# Side-chain swaps in a minibinder for a Rhizobium BON domain protein

The target is a BON domain-containing protein from an unclassified Rhizobium.

Target sequence: MVMPERNFHGLRPQSDLETPNGASLETRVANALAKDGSLDASNIVVIDVNGQITLRGAVSSKAEARRATEVAGSIDGVSSIVNDLEIVAGNG

Starting binder sequence: SMSYEEILREAEEATKEEAKKAKSKKERQQAYQSVYEYAKELLKENGIKNVEKYLLNIADFIIKKFREYFKKN

All structures and binding effects described here are computed rather than measured, and they may be mistaken.

## Round 1

The binder receives Q33→W and Y38→Q, both in helix 2, and its predicted affinity falls sharply. Q33 lies against the target's A30 and V46 and hydrogen-bonds to the V46 backbone, while Y38 rests on the target's F8. The variant has no reliably placed complex. Tryptophan may be too bulky for the glutamine's site, but either swap could be responsible.

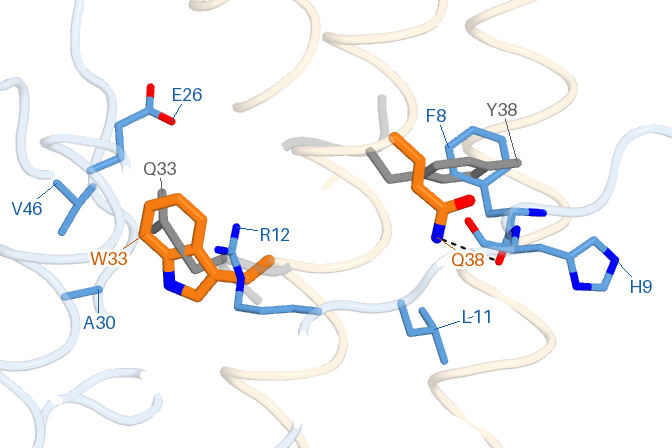
Q33→W and Y38→Q near target F8, A30 and V46, with old side chains in gray, new ones in orange and target residues in blue. These views use one predicted model apiece and draw its polar contacts as dashes; the description keeps to bonds found in a majority of the models.

## Round 2

The binder bearing E10→R and Y38→R is predicted to engage the target about as tightly as the starting design. Position 10, in helix 1, makes no lasting contact with either side chain. R38 gives up the tyrosine's contact with target F8, as does binder E18, suggesting that this patch contributes little.

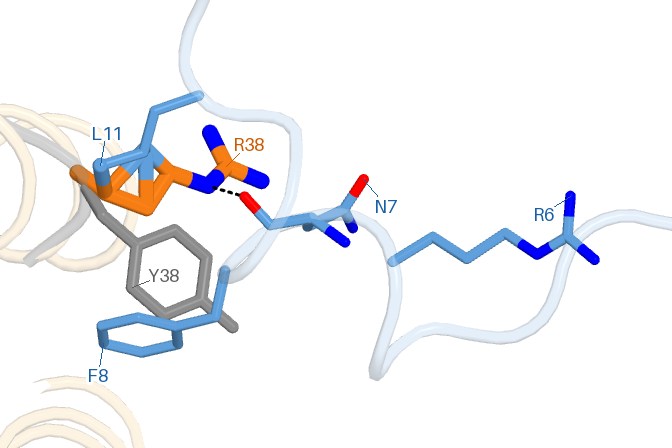
Y38→R near target R6, N7, F8 and L11.

## Round 3

Computationally, the binder carrying E10→Q and Y38→M binds comparably to the starting design. Q10 stays off the interface, and M38 only grazes target N7. Binder positions 18 and 38 again lose their hold on target F8 at no evident cost.

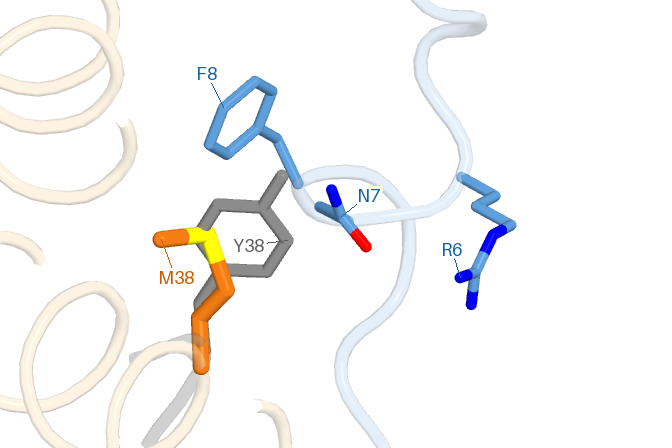
Y38→M near target R6, N7 and F8.

## Round 4

The model estimates that E10→R with Q29→R greatly diminishes binding. Q29, in helix 2, sits against the target's A30 and A41 and hydrogen-bonds to the backbone of I44. The variant yields no trustworthy complex. Since R10 is tolerated in round 2, suspicion falls on R29.

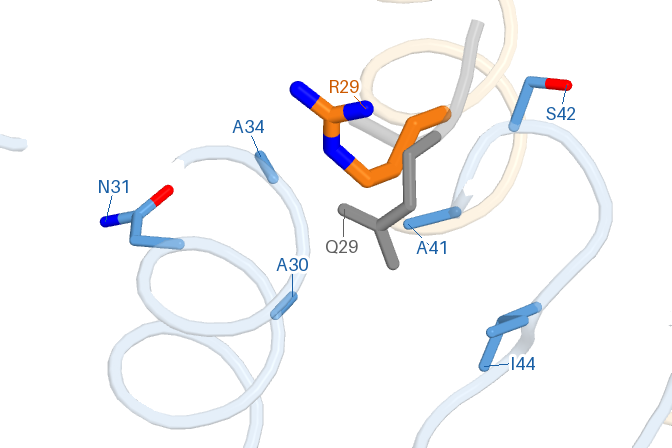
Q29→R near target A30, A41 and I44.

## Round 5

Binding after Q29→R and K71→N is predicted to be much weaker, and the binder again cannot be placed with confidence. K71, in helix 3, has no stable target contact to lose, and R29 is common to this round and the previous one. A long, charged arginine probably cannot reproduce the fit of glutamine's neutral amide against the target backbone.

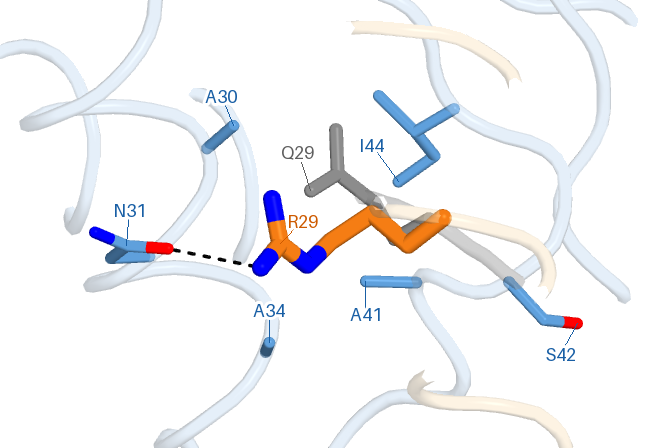
Q29→R near target A30, A34, S42 and I44.

## Round 6

Q30→R and L56→K, applied together, yield a binder predicted to be tighter. In helix 2, Q30 merely brushes target N31, whereas R30 reaches target D16 and forms a salt bridge. In helix 3, L56 lies against the target's I47, T54 and R56. K56 keeps only the contact with R56, a like charge, but adds a salt bridge to target D84.

The new charge pairs plausibly outweigh the lost packing, though their shares cannot be separated. Both swaps are carried forward in the best design so far.

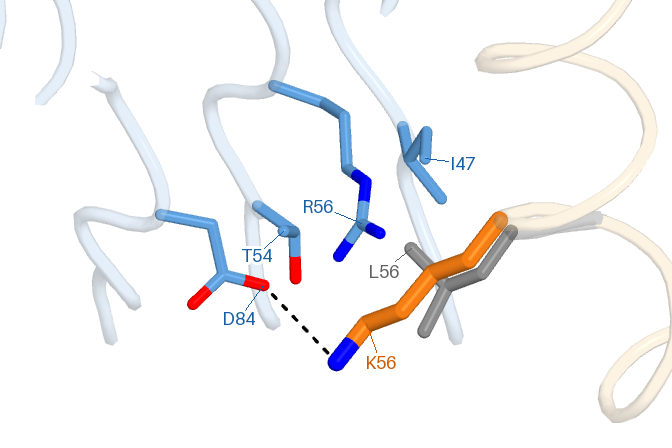
L56→K near target I47, T54, R56 and D84.

## Round 7

With E10→D and Q33→N, predicted affinity drops steeply. D10 remains away from the target. N33 keeps the hydrogen bond to the target's V46 backbone and the contact with A30, but no longer packs against V46. New contacts from binder I63 to target G57 and binder R67 to target E86 do not compensate.

Together with round 1, this suggests that position 33 needs glutamine's particular reach and shape as well as its hydrogen bond.

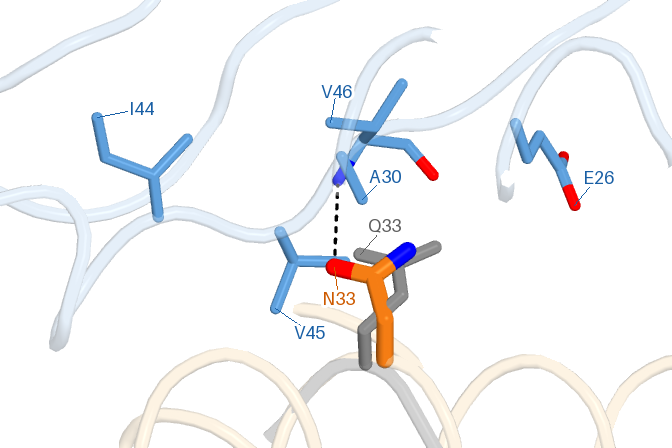
Q33→N near target A30, V45 and V46.

## Round 8

The binder bearing M2→K and K25→R is expected to hold the target about as tightly as the best design so far. Position 2, in the N-terminal loop, stays clear of the target. R25, in helix 2, preserves the lysine's packing and salt bridge with target D40, as one positive side chain stands in for another.

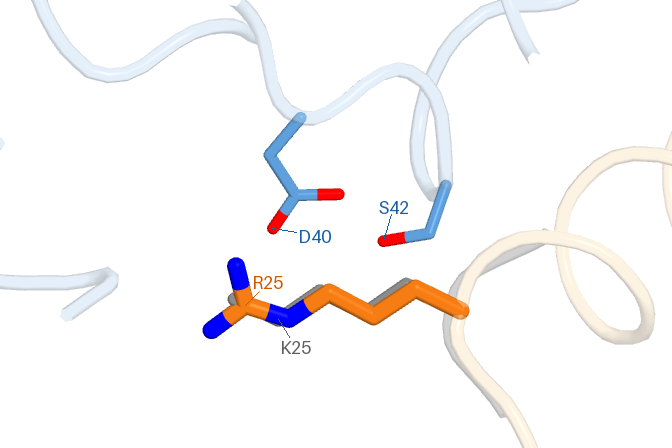
K25→R near target D40 and S42.

## Round 9

In the calculation, the binder carrying A14→I and E17→K binds on a par with the best design so far. In helix 1, A14 rests on target F8 and E17 skims it, while neither replacement keeps a steady contact. Once more, contacts with F8 appear dispensable.

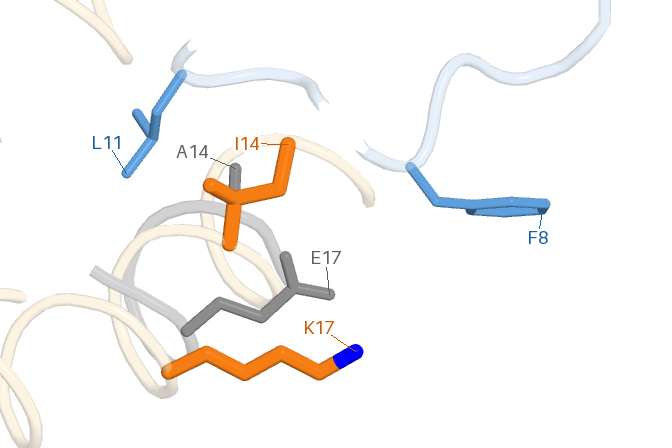
A14→I and E17→K near target F8 and L11.

## Round 10

The model estimates that E37→D with L55→V diminishes binding. E37, in helix 2, hydrogen-bonds to target T27 despite lying near the negative target E26. The shorter D37 loses the bond and keeps the unfavorable neighbor. V55, in helix 3, still touches target I47, but binder Q29 slips off target A30. The lost hydrogen bond is a plausible cause, although the smaller valine may contribute.

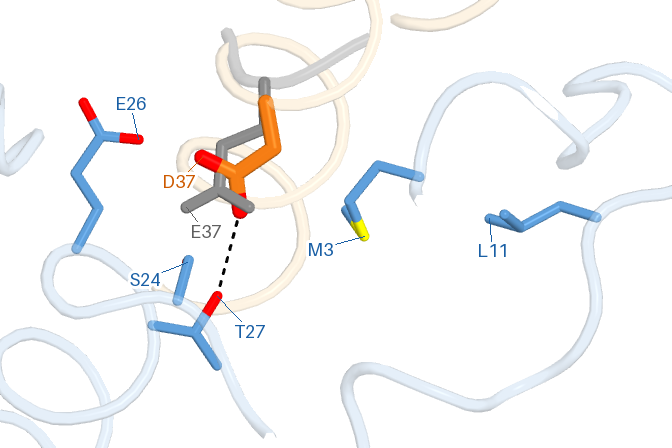
E37→D near target E26 and T27.

## Round 11

Binding after Y38→R and A59→K is predicted to be far weaker. Y38 lies against target N7 and F8, and A59, in helix 3, against target V45 and I47. No dependable complex emerges for the variant. R38 is tolerated in round 2, so the likelier cause is K59, which would force a long, charged side chain onto a hydrophobic surface that suits a methyl group.

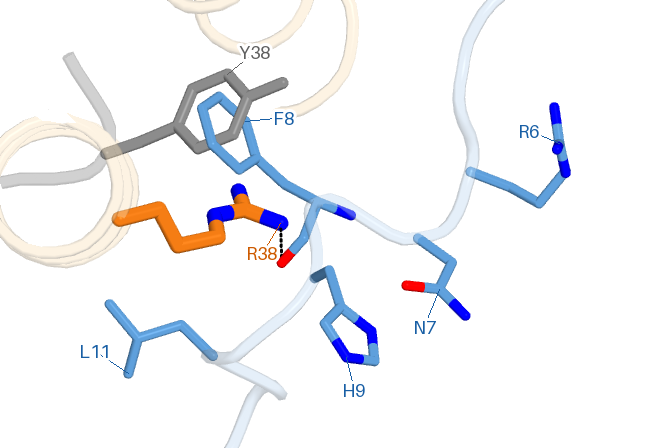
Y38→R near target N7, F8 and L11.

## Round 12

K26→E and Y32→T, both in helix 2, yield a binder predicted to be much tighter. K26 makes only glancing contact with target A34 and K35, whereas E26 settles against A34. Y32 covers target S42, N43 and V45 and hydrogen-bonds to N43, while T32 instead hydrogen-bonds to the S42 backbone. Binder I63 now reaches target N43, and binder R30 lies near the like charge of target K35.

The smaller threonine may let the helices seat more closely, and glutamate may suit the neighborhood of K35 better than lysine. Neither swap is tested alone, and both are carried forward.

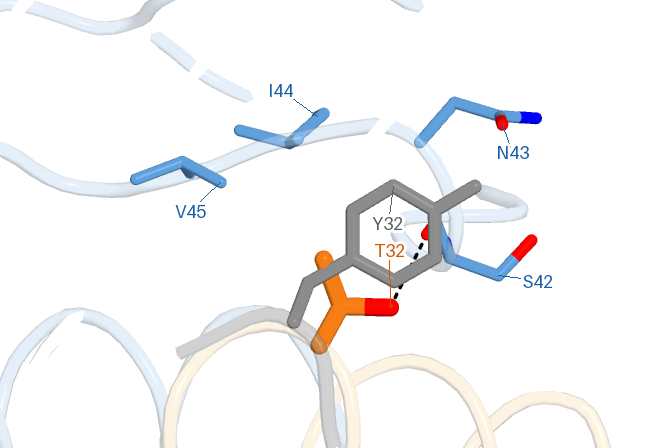
Y32→T near target S42, N43 and V45.

## Round 13

With E18→R and Y36→F, predicted affinity is essentially maintained. R18 loses the contact with target F8, and binder Y38 leaves target N7. F36, in helix 2, keeps the tyrosine's packing on target V45 and I47 and also touches target E26. The ring seems to matter more than its hydroxyl.

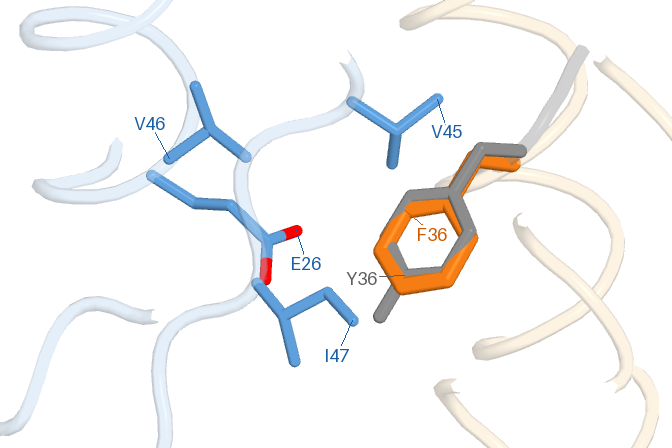
Y36→F near target E26, V45 and I47.

## Round 14

The binder bearing Y36→F and E52→K is predicted to bind about as tightly as the best design so far. F36 repeats its contacts, and binder Y38 again leaves target N7. K52, in helix 3, rests on target V49 just as glutamate does, so this contact appears indifferent to charge.

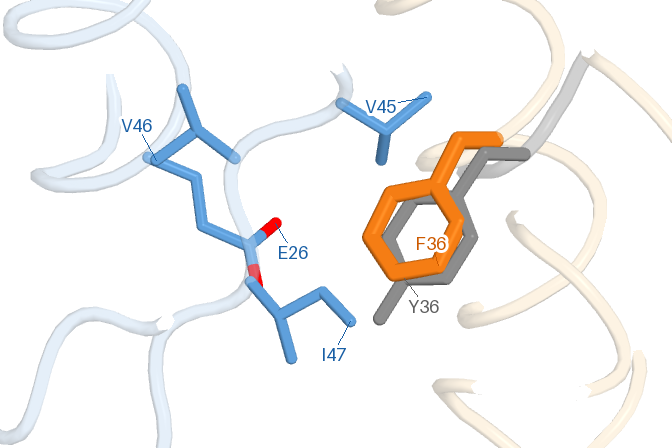
Y36→F near target E26, V45, V46 and I47.

## Round 15

Computationally, the binder carrying V35→D and E41→F, both in helix 2, binds less well than the best design so far. D35 loses the valine's contact with target F8, while F41 packs against target L11, which E41 only grazes. Binder R28 gains target S42, but binder Y38 and E52 lose target L11 and V49, respectively.

Other losses at F8 are tolerated, so the contacts do not clearly explain this result. Aspartate, a poor helix former, may unsettle the binder itself.

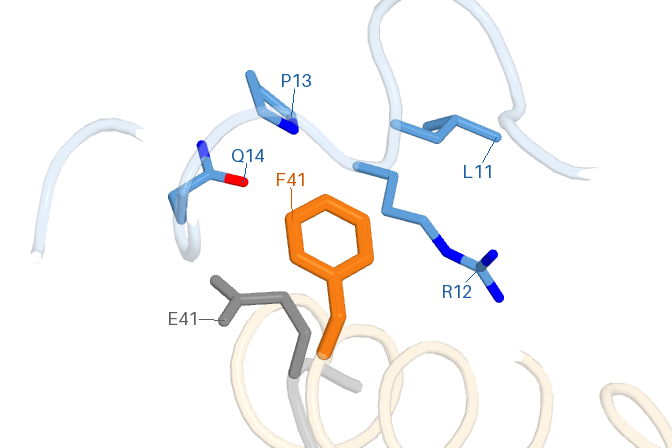
E41→F near target L11, R12 and P13.

## Round 16

The model estimates that K25→R with R30→A leaves binding about unchanged. R25 keeps the contact with target D40, and binder Y38 loses target N7. A30 makes no steady contact, removing a positive charge from beside target K35. R30 no longer pairs with target D16 in the best design so far, which may explain why it is expendable.

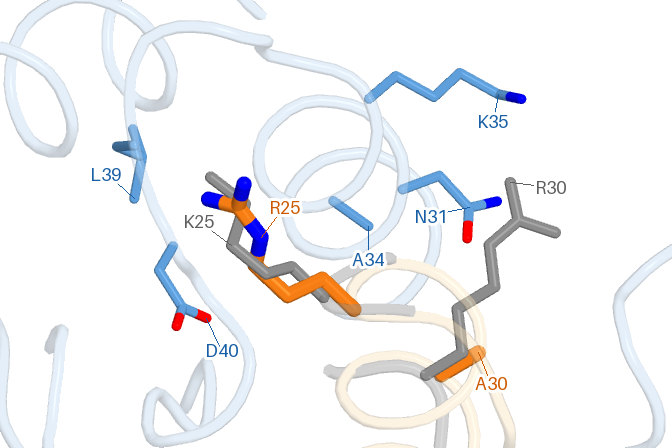
K25→R and R30→A near target N31, K35 and D40.

## Round 17

Binding after E17→L and E52→N is predicted to be much the same. L17 forfeits the glutamate's hydrogen bond to target H9, which seems to be worth little. N52 maintains the contact with target V49.

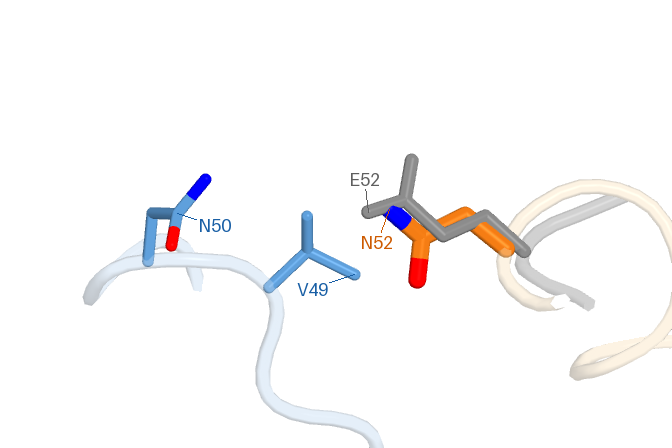
E52→N near target V49 and N50.

## Round 18

Y38→M and E52→D yield a binder predicted to be roughly equivalent to the best design so far. Y38 hydrogen-bonds to the backbone of target R6 and touches N7, F8 and L11, while M38 keeps only F8. D52 still meets target V49. Even an extensive set of contacts near the target's N-terminus appears to add little.

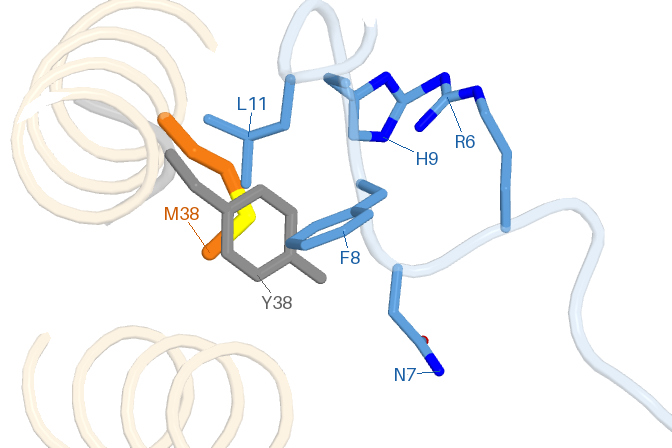
Y38→M near target R6, N7, F8 and L11.

## Round 19

With T32→R and N57→D, predicted affinity declines. R32 keeps the hydrogen bond to the target's S42 backbone and adds packing on N43 and V45, but binder I63 loses target N43. Position 57, in helix 3, has no steady contact before or after.

Like the original tyrosine, arginine fills space beside N43 while I63 makes no contact there. This supports a preference for a small residue at 32, although an effect of D57 cannot be excluded.

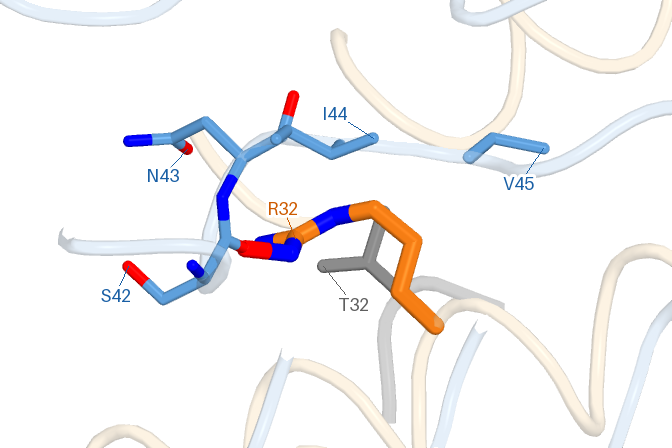
T32→R near target S42, N43 and V45.

## The final design

The best design overall comes from round 12 and carries K26→E, Q30→R, Y32→T and L56→K. It is predicted to bind far better than the starting design, with a confidently modelled interface.

Final binder sequence: SMSYEEILREAEEATKEEAKKAKSKEERQRATQSVYEYAKELLKENGIKNVEKYLKNIADFIIKKFREYFKKN

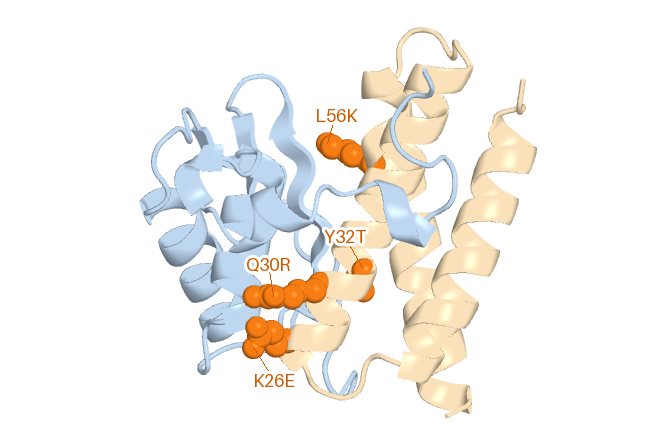
The whole final complex, with the target in pale blue, the binder in pale orange and the side chains that differ from the start as orange spheres.

## What this target wants from a binder

The predictions favor a binder whose helices 2 and 3 read the target's S42 to I47 segment. Glutamines at binder positions 29 and 33 hydrogen-bond to the backbone of target I44 and V46, and a small threonine at 32 bonds to that of S42. An aromatic ring at 36, together with L55, A59 and I63, covers target V45 and I47.

Around this core, the favored design pairs binder K56 with target D84, rests binder E26 on target A34 and bonds binder E37 to target T27. Salt bridges from binder K40, E45 and D60 to target E26, R6 and R56, respectively, are present but untested. Binder positions 14, 17, 18, 30, 38 and 52 tolerate the alternatives tried, and 25 accepts lysine or arginine.

Although every swap is made in a pair, the predictions argue most strongly against replacing either glutamine or putting a long, charged residue at 59. More tentatively, they disfavor bulk at 32, shortening 37 and 55 together, and combining aspartate at 35 with phenylalanine at 41.